# Mutating a minibinder against a bacterial CRM domain-containing protein

The target is a bacterial CRM domain-containing protein, or possibly one domain of it: MTGAQRAEFRKAANTLKPIFQIGKEDIGENLIKSVDEALTKRELIKLAVLETSSLTAKEAAAALAERTGAEMIQCIGRKFVLYRQKPEE

The starting design is a 90-residue minibinder: SRIRNRRKLRRIRRLIRRATRLHQRVQQMNQQAQNPVATIILDYHLKNIENAQTMLQEAQQTGDPIAIHDAEDLAESILEFLSYIEADLQ

Computed backbone of the complex, before any changes:
């Protein structure tokens, strides 16, 4: 991803509302499956890390990005945005 | 504080009831809209409502302030995120 592409995704990320939260269960299989399916449909999604999580937002973003093959675009406060290019079919 | 905890438990119960009704309403809206992302989010949050109910029961049994906070935090997040989906489907 180029610097210009990243800057464009960060602008888009600013207007996203979170759709999933990470809580007491941290990164469970149900969350991973839901995130994978959502990324297939939307490419950019925002998540929030609740105070009940044992993870920081950076830790959660890194772990979830690795598990889903996504890239972290933005991490501000307790929210982060993942990007994954949709399949070209 | 025992009084504060009792008030929080009542509030959490109300939040979970509101989340359940909102989930049902948004699911009905999505039967018409057939939005696949909304379907994914609705399925995810149905499990979260069940988890919040369990956390409320544990908080009531123990009176643990941490358990009360955890249940409240989850219930509030479910309502917030379902509200976002509701707005998107209108």

The site centres on target F20 and Q21, which lie in a strand just after the loop residues K17, P18 and I19. The target's helical residues N30, L31, S34, E37, A38 and K41 extend this surface, and its loops add K24, E25, R42, L50, E51 and T52. The binder's helix 2 lies across the strand and the helical patch, while its helix 3 runs from target L50–T52 past the strand to target K17 and P18.

All structures here are computer models, and every effect on binding is predicted from them, not measured. Each mutant is made from the best design so far and compared with it.

## H69S and F81E

Both mutations fall in binder helix 3, where H69 hydrogen-bonds to target E51 and F81 rests against target P18, I19, F20 and Q21. Where H69S and F81E are made, the binder's predicted affinity drops steeply.

No reliable binding pose emerges. Serine may be too short to reach target E51, and glutamate brings a charge to a largely nonpolar patch, so either could be responsible.

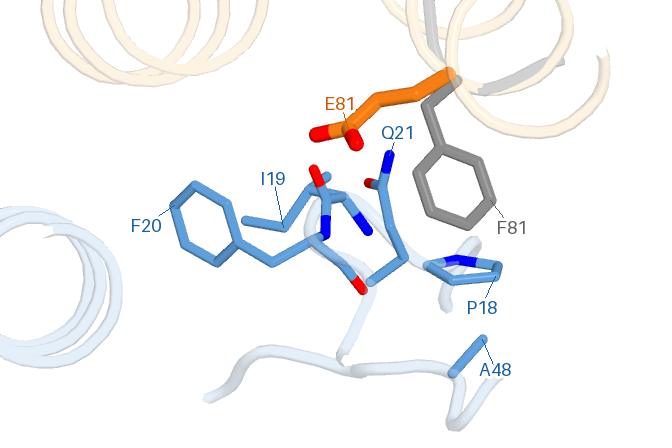
Binder F81E, overlaid on the earlier pose near target P18, I19, F20 and Q21, with the old side chain gray, the new one orange and target residues blue. Throughout, dashed lines are the polar contacts of just the one model drawn; only those that persist from model to model count as bonds in the text.

## H45S and Y84F

H45, in binder helix 2, hydrogen-bonds to the backbone of target I19, and Y84, in helix 3, leans on target K17 and P18. With H45S and Y84F in place, modelled binding is far weaker than for the starting design.

The mutant cannot be placed on the target with confidence. Serine plausibly fails to span the gap that histidine bridges, but its effect cannot be separated from the loss of the tyrosine hydroxyl.

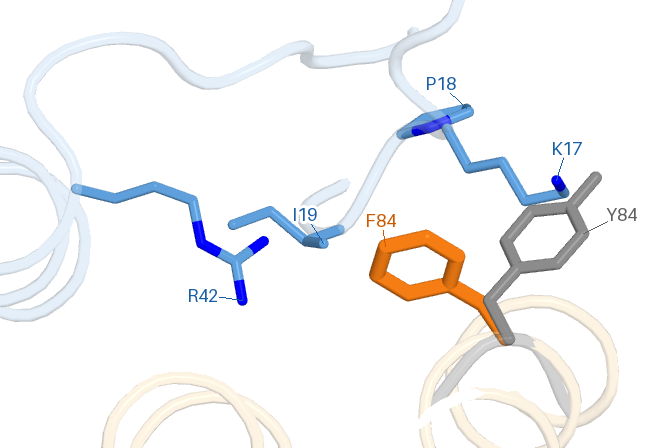
Binder Y84F, overlaid on the earlier pose, with target K17, P18, I19 and R42.

## D73E

D73, in binder helix 3, only grazes target L50 and E51. D73E, when placed in the starting design, shifts predicted binding unfavorably.

The pose is uncertain, so contacts offer no explanation. One possibility is that, as this design sits, a longer acidic side chain is awkward beside the negative charge of target E51.

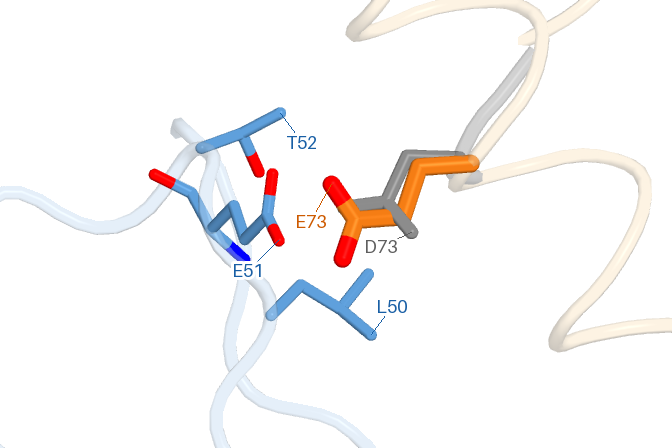
Binder D73E, overlaid on the earlier pose, with target L50, E51 and T52.

## I40M and F81V

I40, in binder helix 2, nestles against target F20, S34 and E37, while binder F81 covers target P18 through Q21. The mutant carrying I40M and F81V is predicted to bind much less strongly than the starting design.

No dependable pose is found. Both new side chains are still hydrophobic, which suggests a problem of shape: methionine is more flexible than isoleucine, and valine fills much less space than phenylalanine.

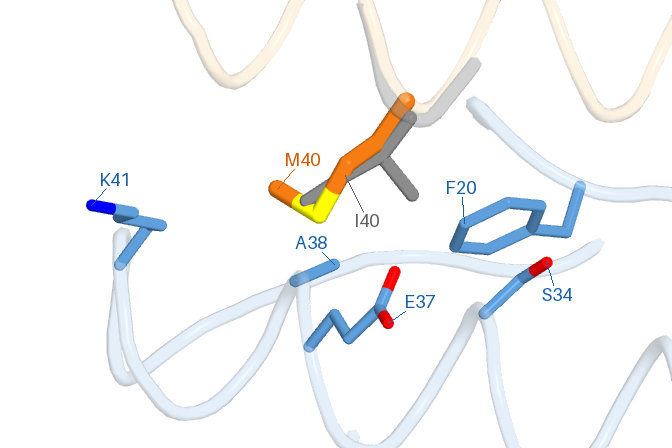
Binder I40M among target F20, S34, E37, A38 and K41.

## Y44N

Y44, in binder helix 2, lies against target F20, L31 and S34 and hydrogen-bonds to the backbone of target Q21. Following Y44N, the modelled complex shows severely impaired binding.

The binder has no well-defined position on the target. Because this mutation is made alone, the loss belongs to position 44. Small, polar asparagine probably cannot cover target F20 and L31 as an aromatic ring does.

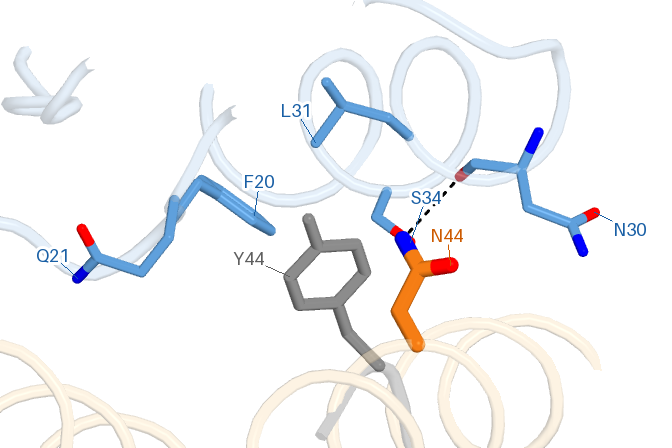
Binder Y44N with target F20, Q21, N30, L31 and S34.

## N51L

N51, further along binder helix 2, makes only glancing contact with target E25. Where N51L is made, the binder's computed affinity slips, and the starting design remains the best so far.

Leucine gives up an amide that could hydrogen-bond to the target's glutamate. That may matter in this design, but without a trustworthy pose the cause stays open.

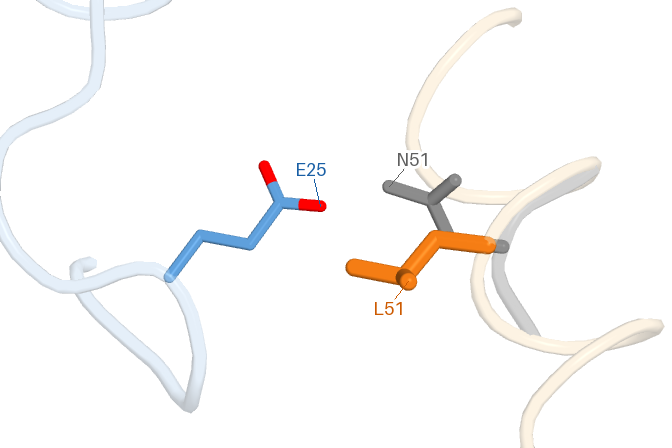
Binder N51L beside target E25.

## Y44F and H45Q

These neighbours in binder helix 2 both hydrogen-bond to the target backbone, Y44 at Q21 and H45 at I19, and the Y44 ring touches target F20, L31 and S34. With Y44F and H45Q in place, predicted binding is far stronger than for the starting design. Both mutations are carried forward.

F44 stays against target F20 and L31 but loses the backbone bond and the contact with target S34. Q45 hydrogen-bonds to target Q21 instead of I19. A plausible reading is that the ring supplies the useful packing without its hydroxyl, while flexible glutamine finds a better polar partner. Neither is tested alone, so the gain belongs to the pair.

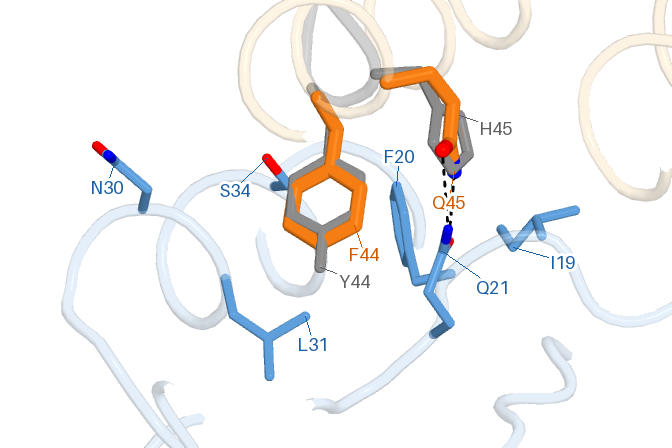
Binder Y44F and H45Q with target I19, F20, Q21, L31 and S34.

## N48Q

N48, a turn beyond F44 in binder helix 2, lightly brushes target Q21. N48Q, when placed in the best design so far, shifts computed binding sharply for the worse.

Q48 makes no firmer contact, and the binder moves. Binder I41, F44 and D70 pick up target E37, N30 and L50 respectively, but binder P36 and V37 come away from target K41, and V37 also leaves target R42. The extra methylene group seems to be accommodated at the expense of the start of helix 2.

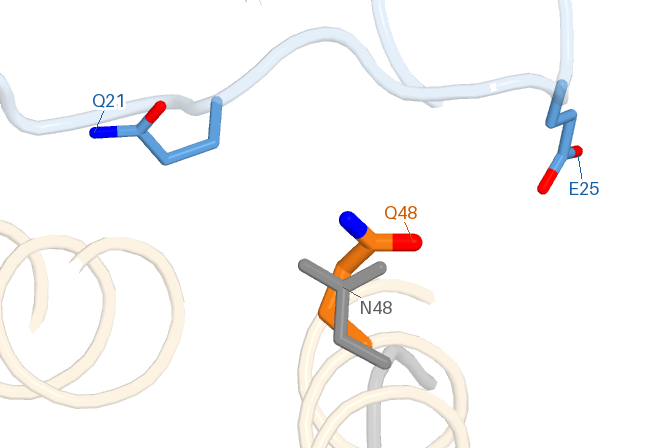
Binder N48Q near target Q21 and E25.

## V37W and I40N

Early in binder helix 2, V37 sits against target K41 and R42, and I40 against target F20, S34 and E37. From the prediction, it seems that the mutant with V37W and I40N binds far less strongly than the best design so far.

No convincing pose results. Tryptophan may be too bulky for the space valine occupies, and asparagine would remove nonpolar cover from target F20.

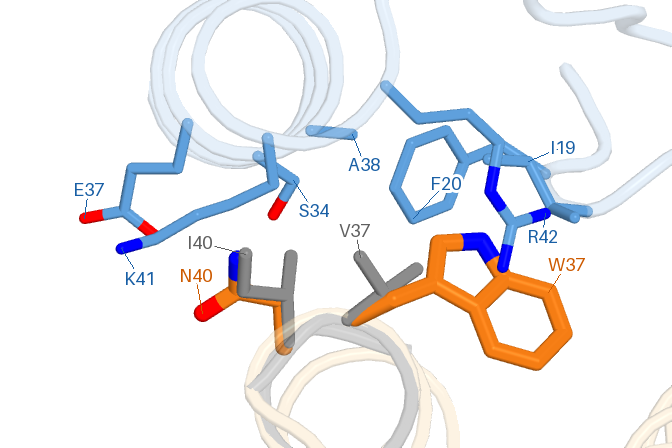
Binder V37W and I40N, overlaid on the earlier pose, with target F20, S34, E37, K41 and R42.

## F44L and Q45E

Binder F44 presses on target F20 and L31, and binder Q45 hydrogen-bonds to target Q21. Following F44L and Q45E, the complex shows greatly impaired binding in the model.

Its arrangement is too uncertain to read contacts from. Leucine lacks the broad face of a ring, and glutamate replaces a neutral hydrogen-bond donor with a charge that is costly to bury. Either could undermine the centre of the interface.

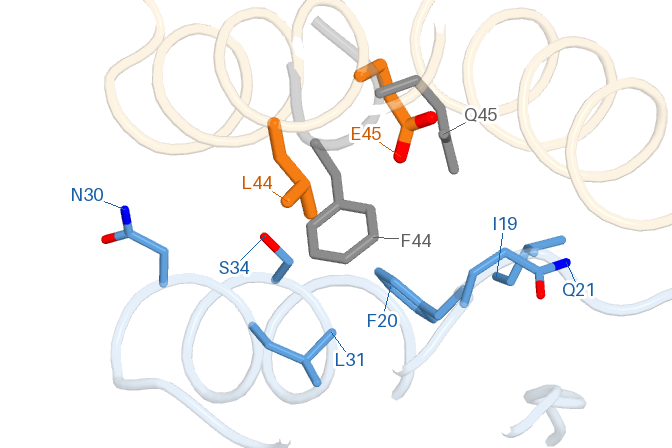
Binder F44L and Q45E with target I19, F20, Q21 and L31.

## Q34R

Binder Q34 lies in the loop before helix 2 and has no lasting contact with the target. Where Q34R is made, the binder's predicted affinity climbs, and the mutation is kept.

R34 makes no lasting contact either, although binder F44 now touches target S34. Direct contacts at the mutated position do not explain the gain. An effect on the loop's shape or on longer-range electrostatics is possible.

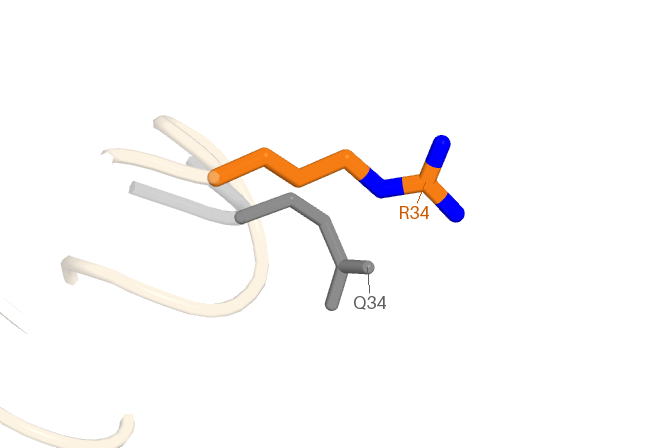
Binder Q34R, with no target residue close enough to be drawn.

## F81I

In binder helix 3, F81 spans target P18, I19, F20 and Q21. With F81I in place, modelled binding is stronger than for the best design so far, so F81I joins Q34R, Y44F and H45Q.

I81 gives up target P18 but still covers I19, F20 and Q21. Elsewhere, binder N48 gains a hydrogen bond to target Q21, and binder N51 loses one to target E25. Isoleucine may be large enough to shield the nonpolar patch yet compact enough to let the helices settle around the strand.

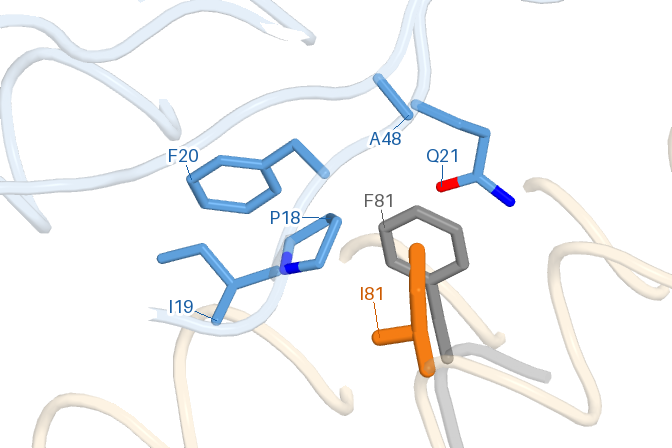
Binder F81I against target P18, I19, F20, Q21 and A48.

## N51L in the updated design

Binder N51 is now only just in touch with target E25. N51L, when placed in the best design so far, leaves predicted binding about where it was, and is not kept.

L51 rests against target E25, while binder F44 reaches target N30 and binder L74 reaches target Q21. These added contacts bring no clear benefit. The same mutation is unfavorable in the starting design, so its effect appears to depend on the rest of the binder.

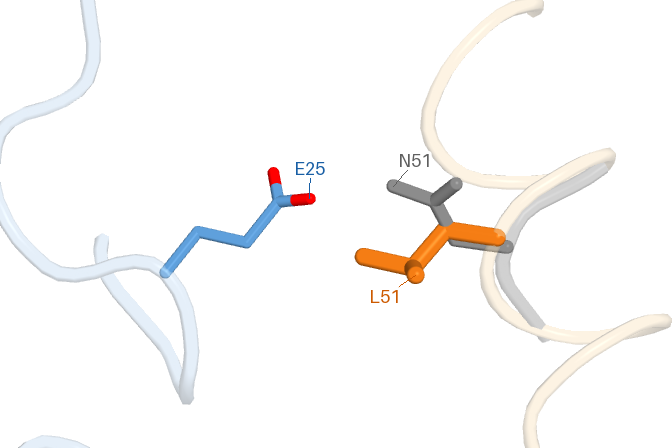
Binder N51L next to target E25.

## I81E and Y84F

In binder helix 3, I81 covers target I19, F20 and Q21, and Y84 meets target K17 and P18. The mutant with I81E and Y84F is expected to bind far less strongly than the best design so far.

It has no reliable pose. Burying a carboxylate against target I19 and F20 is the likelier cause, in keeping with the earlier mutant containing F81E. However, Y84F also appears in an earlier unfavorable pair, and neither change is tested alone.

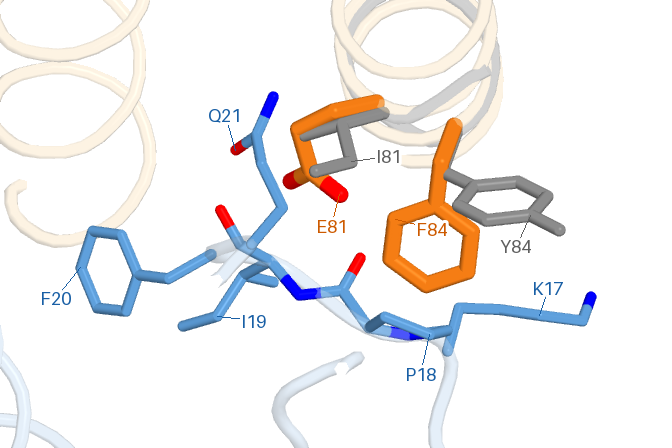
Binder I81E and Y84F, overlaid on the earlier pose, with target K17 through Q21.

## Y84D

Near the end of binder helix 3, the Y84 ring lies along target K17 and P18. Following Y84D, the complex shows essentially unchanged computed binding, and tyrosine stays.

D84 loses target P18 but still touches target K17 and forms a salt bridge with it. Binder L74 gains contact with target Q21, and binder I41 loses target F20. The charge pair may roughly compensate for the lost packing.

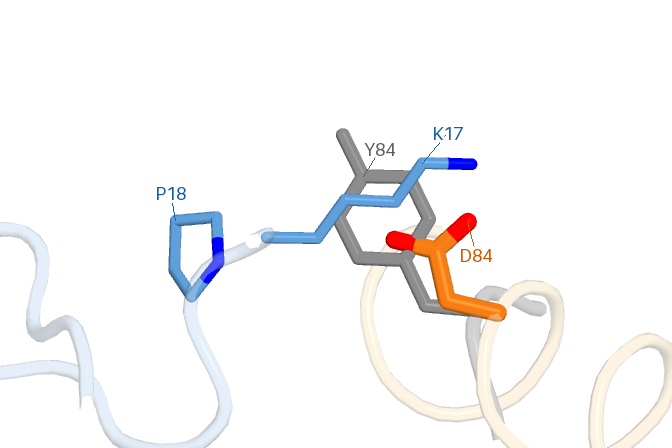
Binder Y84D beside target K17 and P18.

## Q32R and D73E

Q32, in binder helix 1, has no persistent target contact. Binder D73 now rests on target L50 and hydrogen-bonds to the backbone of target E51, close to that residue's negative charge. Where Q32R and D73E are made, predicted affinity is roughly preserved, and neither is adopted.

R32 also finds no steady partner. E73 keeps the aspartate's interactions, packs against target E51, and hydrogen-bonds to the backbone and side chain of target T52. The nearby like charge remains and may limit what these bonds are worth.

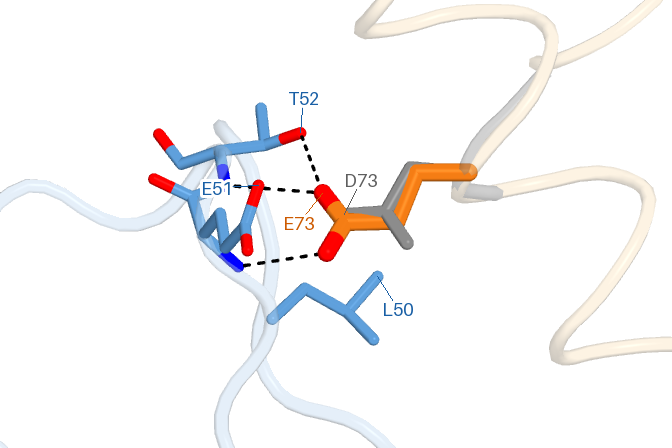
Binder D73E with target L50, E51 and T52.

## K47Q and Y84A

K47, in binder helix 2, skims target N30, and binder Y84 contacts target K17 and P18. With K47Q and Y84A in place, modelled binding is about the same as for the best design so far, which is retained.

Q47 has no steady partner, and A84 touches only target K17, while binder L74 gains target Q21 and L50. Together with Y84D, this suggests that the ring at position 84 is dispensable, perhaps because it lies at the edge of the interface.

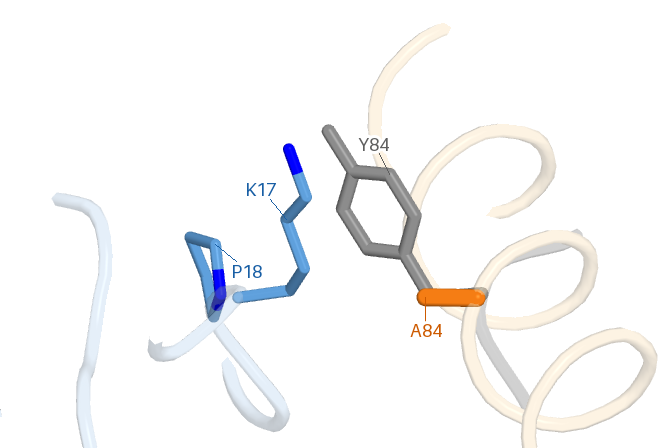
Binder Y84A beside target K17 and P18.

## K47Q and D73E

Binder K47 has only marginal contact with target N30, while binder D73 meets target L50 and the backbone of E51. K47Q and D73E, when placed in the best design so far, leave expected binding about where it was, and are set aside.

This time Q47 hydrogen-bonds to target N30, and E73 again adds packing against target E51 and bonds to target T52. Such hydrogen bonds may gain little because they replace bonds to water.

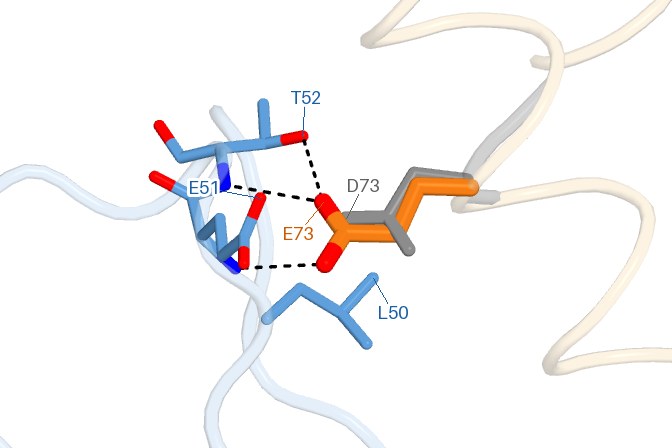
Binder D73E near target L50, E51 and T52.

## D73E in the updated design

Binder D73, which touches target L50 and bonds to the backbone of target E51, is now mutated alone. In the model, it seems that the D73E mutant binds about as strongly as the best design so far, so aspartate stays.

E73 makes the same extra contacts with target E51 and T52, still near a like charge. The cost of ordering a longer side chain may offset them. As with N51L, a mutation that sets back the starting design is tolerated here.

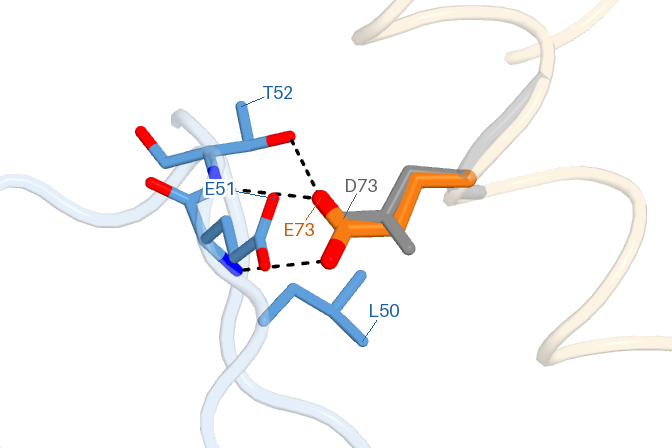
Binder D73E alongside target L50, E51 and T52.

## The resulting design

The best design overall carries Q34R, Y44F, H45Q and F81I, and is predicted to bind far more strongly than the starting design, with a confidently modelled interface.

Its sequence is: SRIRNRRKLRRIRRLIRRATRLHQRVQQMNQQARNPVATIILDFQLKNIENAQTMLQEAQQTGDPIAIHDAEDLAESILEILSYIEADLQ

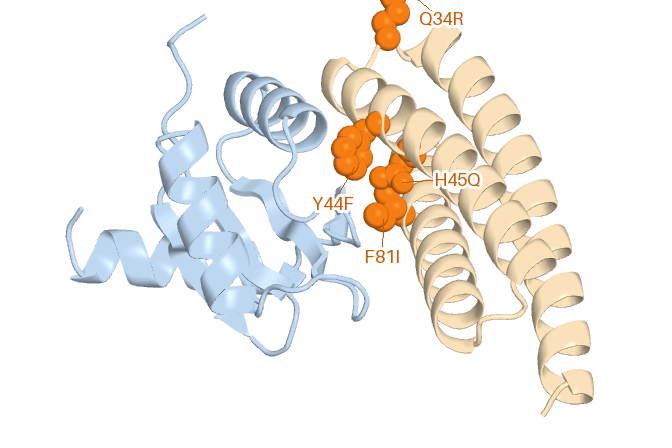
The whole final complex, with the target pale blue, the binder pale orange and the side chains that differ from the start as orange spheres.

## What this target wants from a binder

The predictions favor hydrophobic cover over target I19, F20 and L31, supplied by binder I40, I41, F44 and I81. Position 44 does best with an aromatic ring, and position 81 does better with isoleucine than with phenylalanine. Around target Q21, they favor neutral hydrogen-bonding side chains of suitable length: binder Q45, which is introduced together with F44, and N48. Binder S77 also bonds there but is never varied.

Binder P36 and V37 hold the start of helix 2 against target K41 and R42, and arginine is favored at binder position 34 for reasons that remain unclear. Binder H69, D70 and D73 meet the target's L50–T52 loop. In the final design, positions 32, 47, 51, 73 and 84 tolerate substitutions, but added contacts at the interface edge bring no predicted gain.

The predictions argue most directly against asparagine at binder position 44 and against lengthening N48 to glutamine. With less certainty, since the evidence comes from paired mutations, they also disfavor glutamate or valine at 81, leucine at 44, serine or glutamate at 45, methionine or asparagine at 40, and tryptophan at 37. Overall, they favor a closely fitted, uncharged centre: nonpolar over target F20 and hydrogen-bonding around target Q21.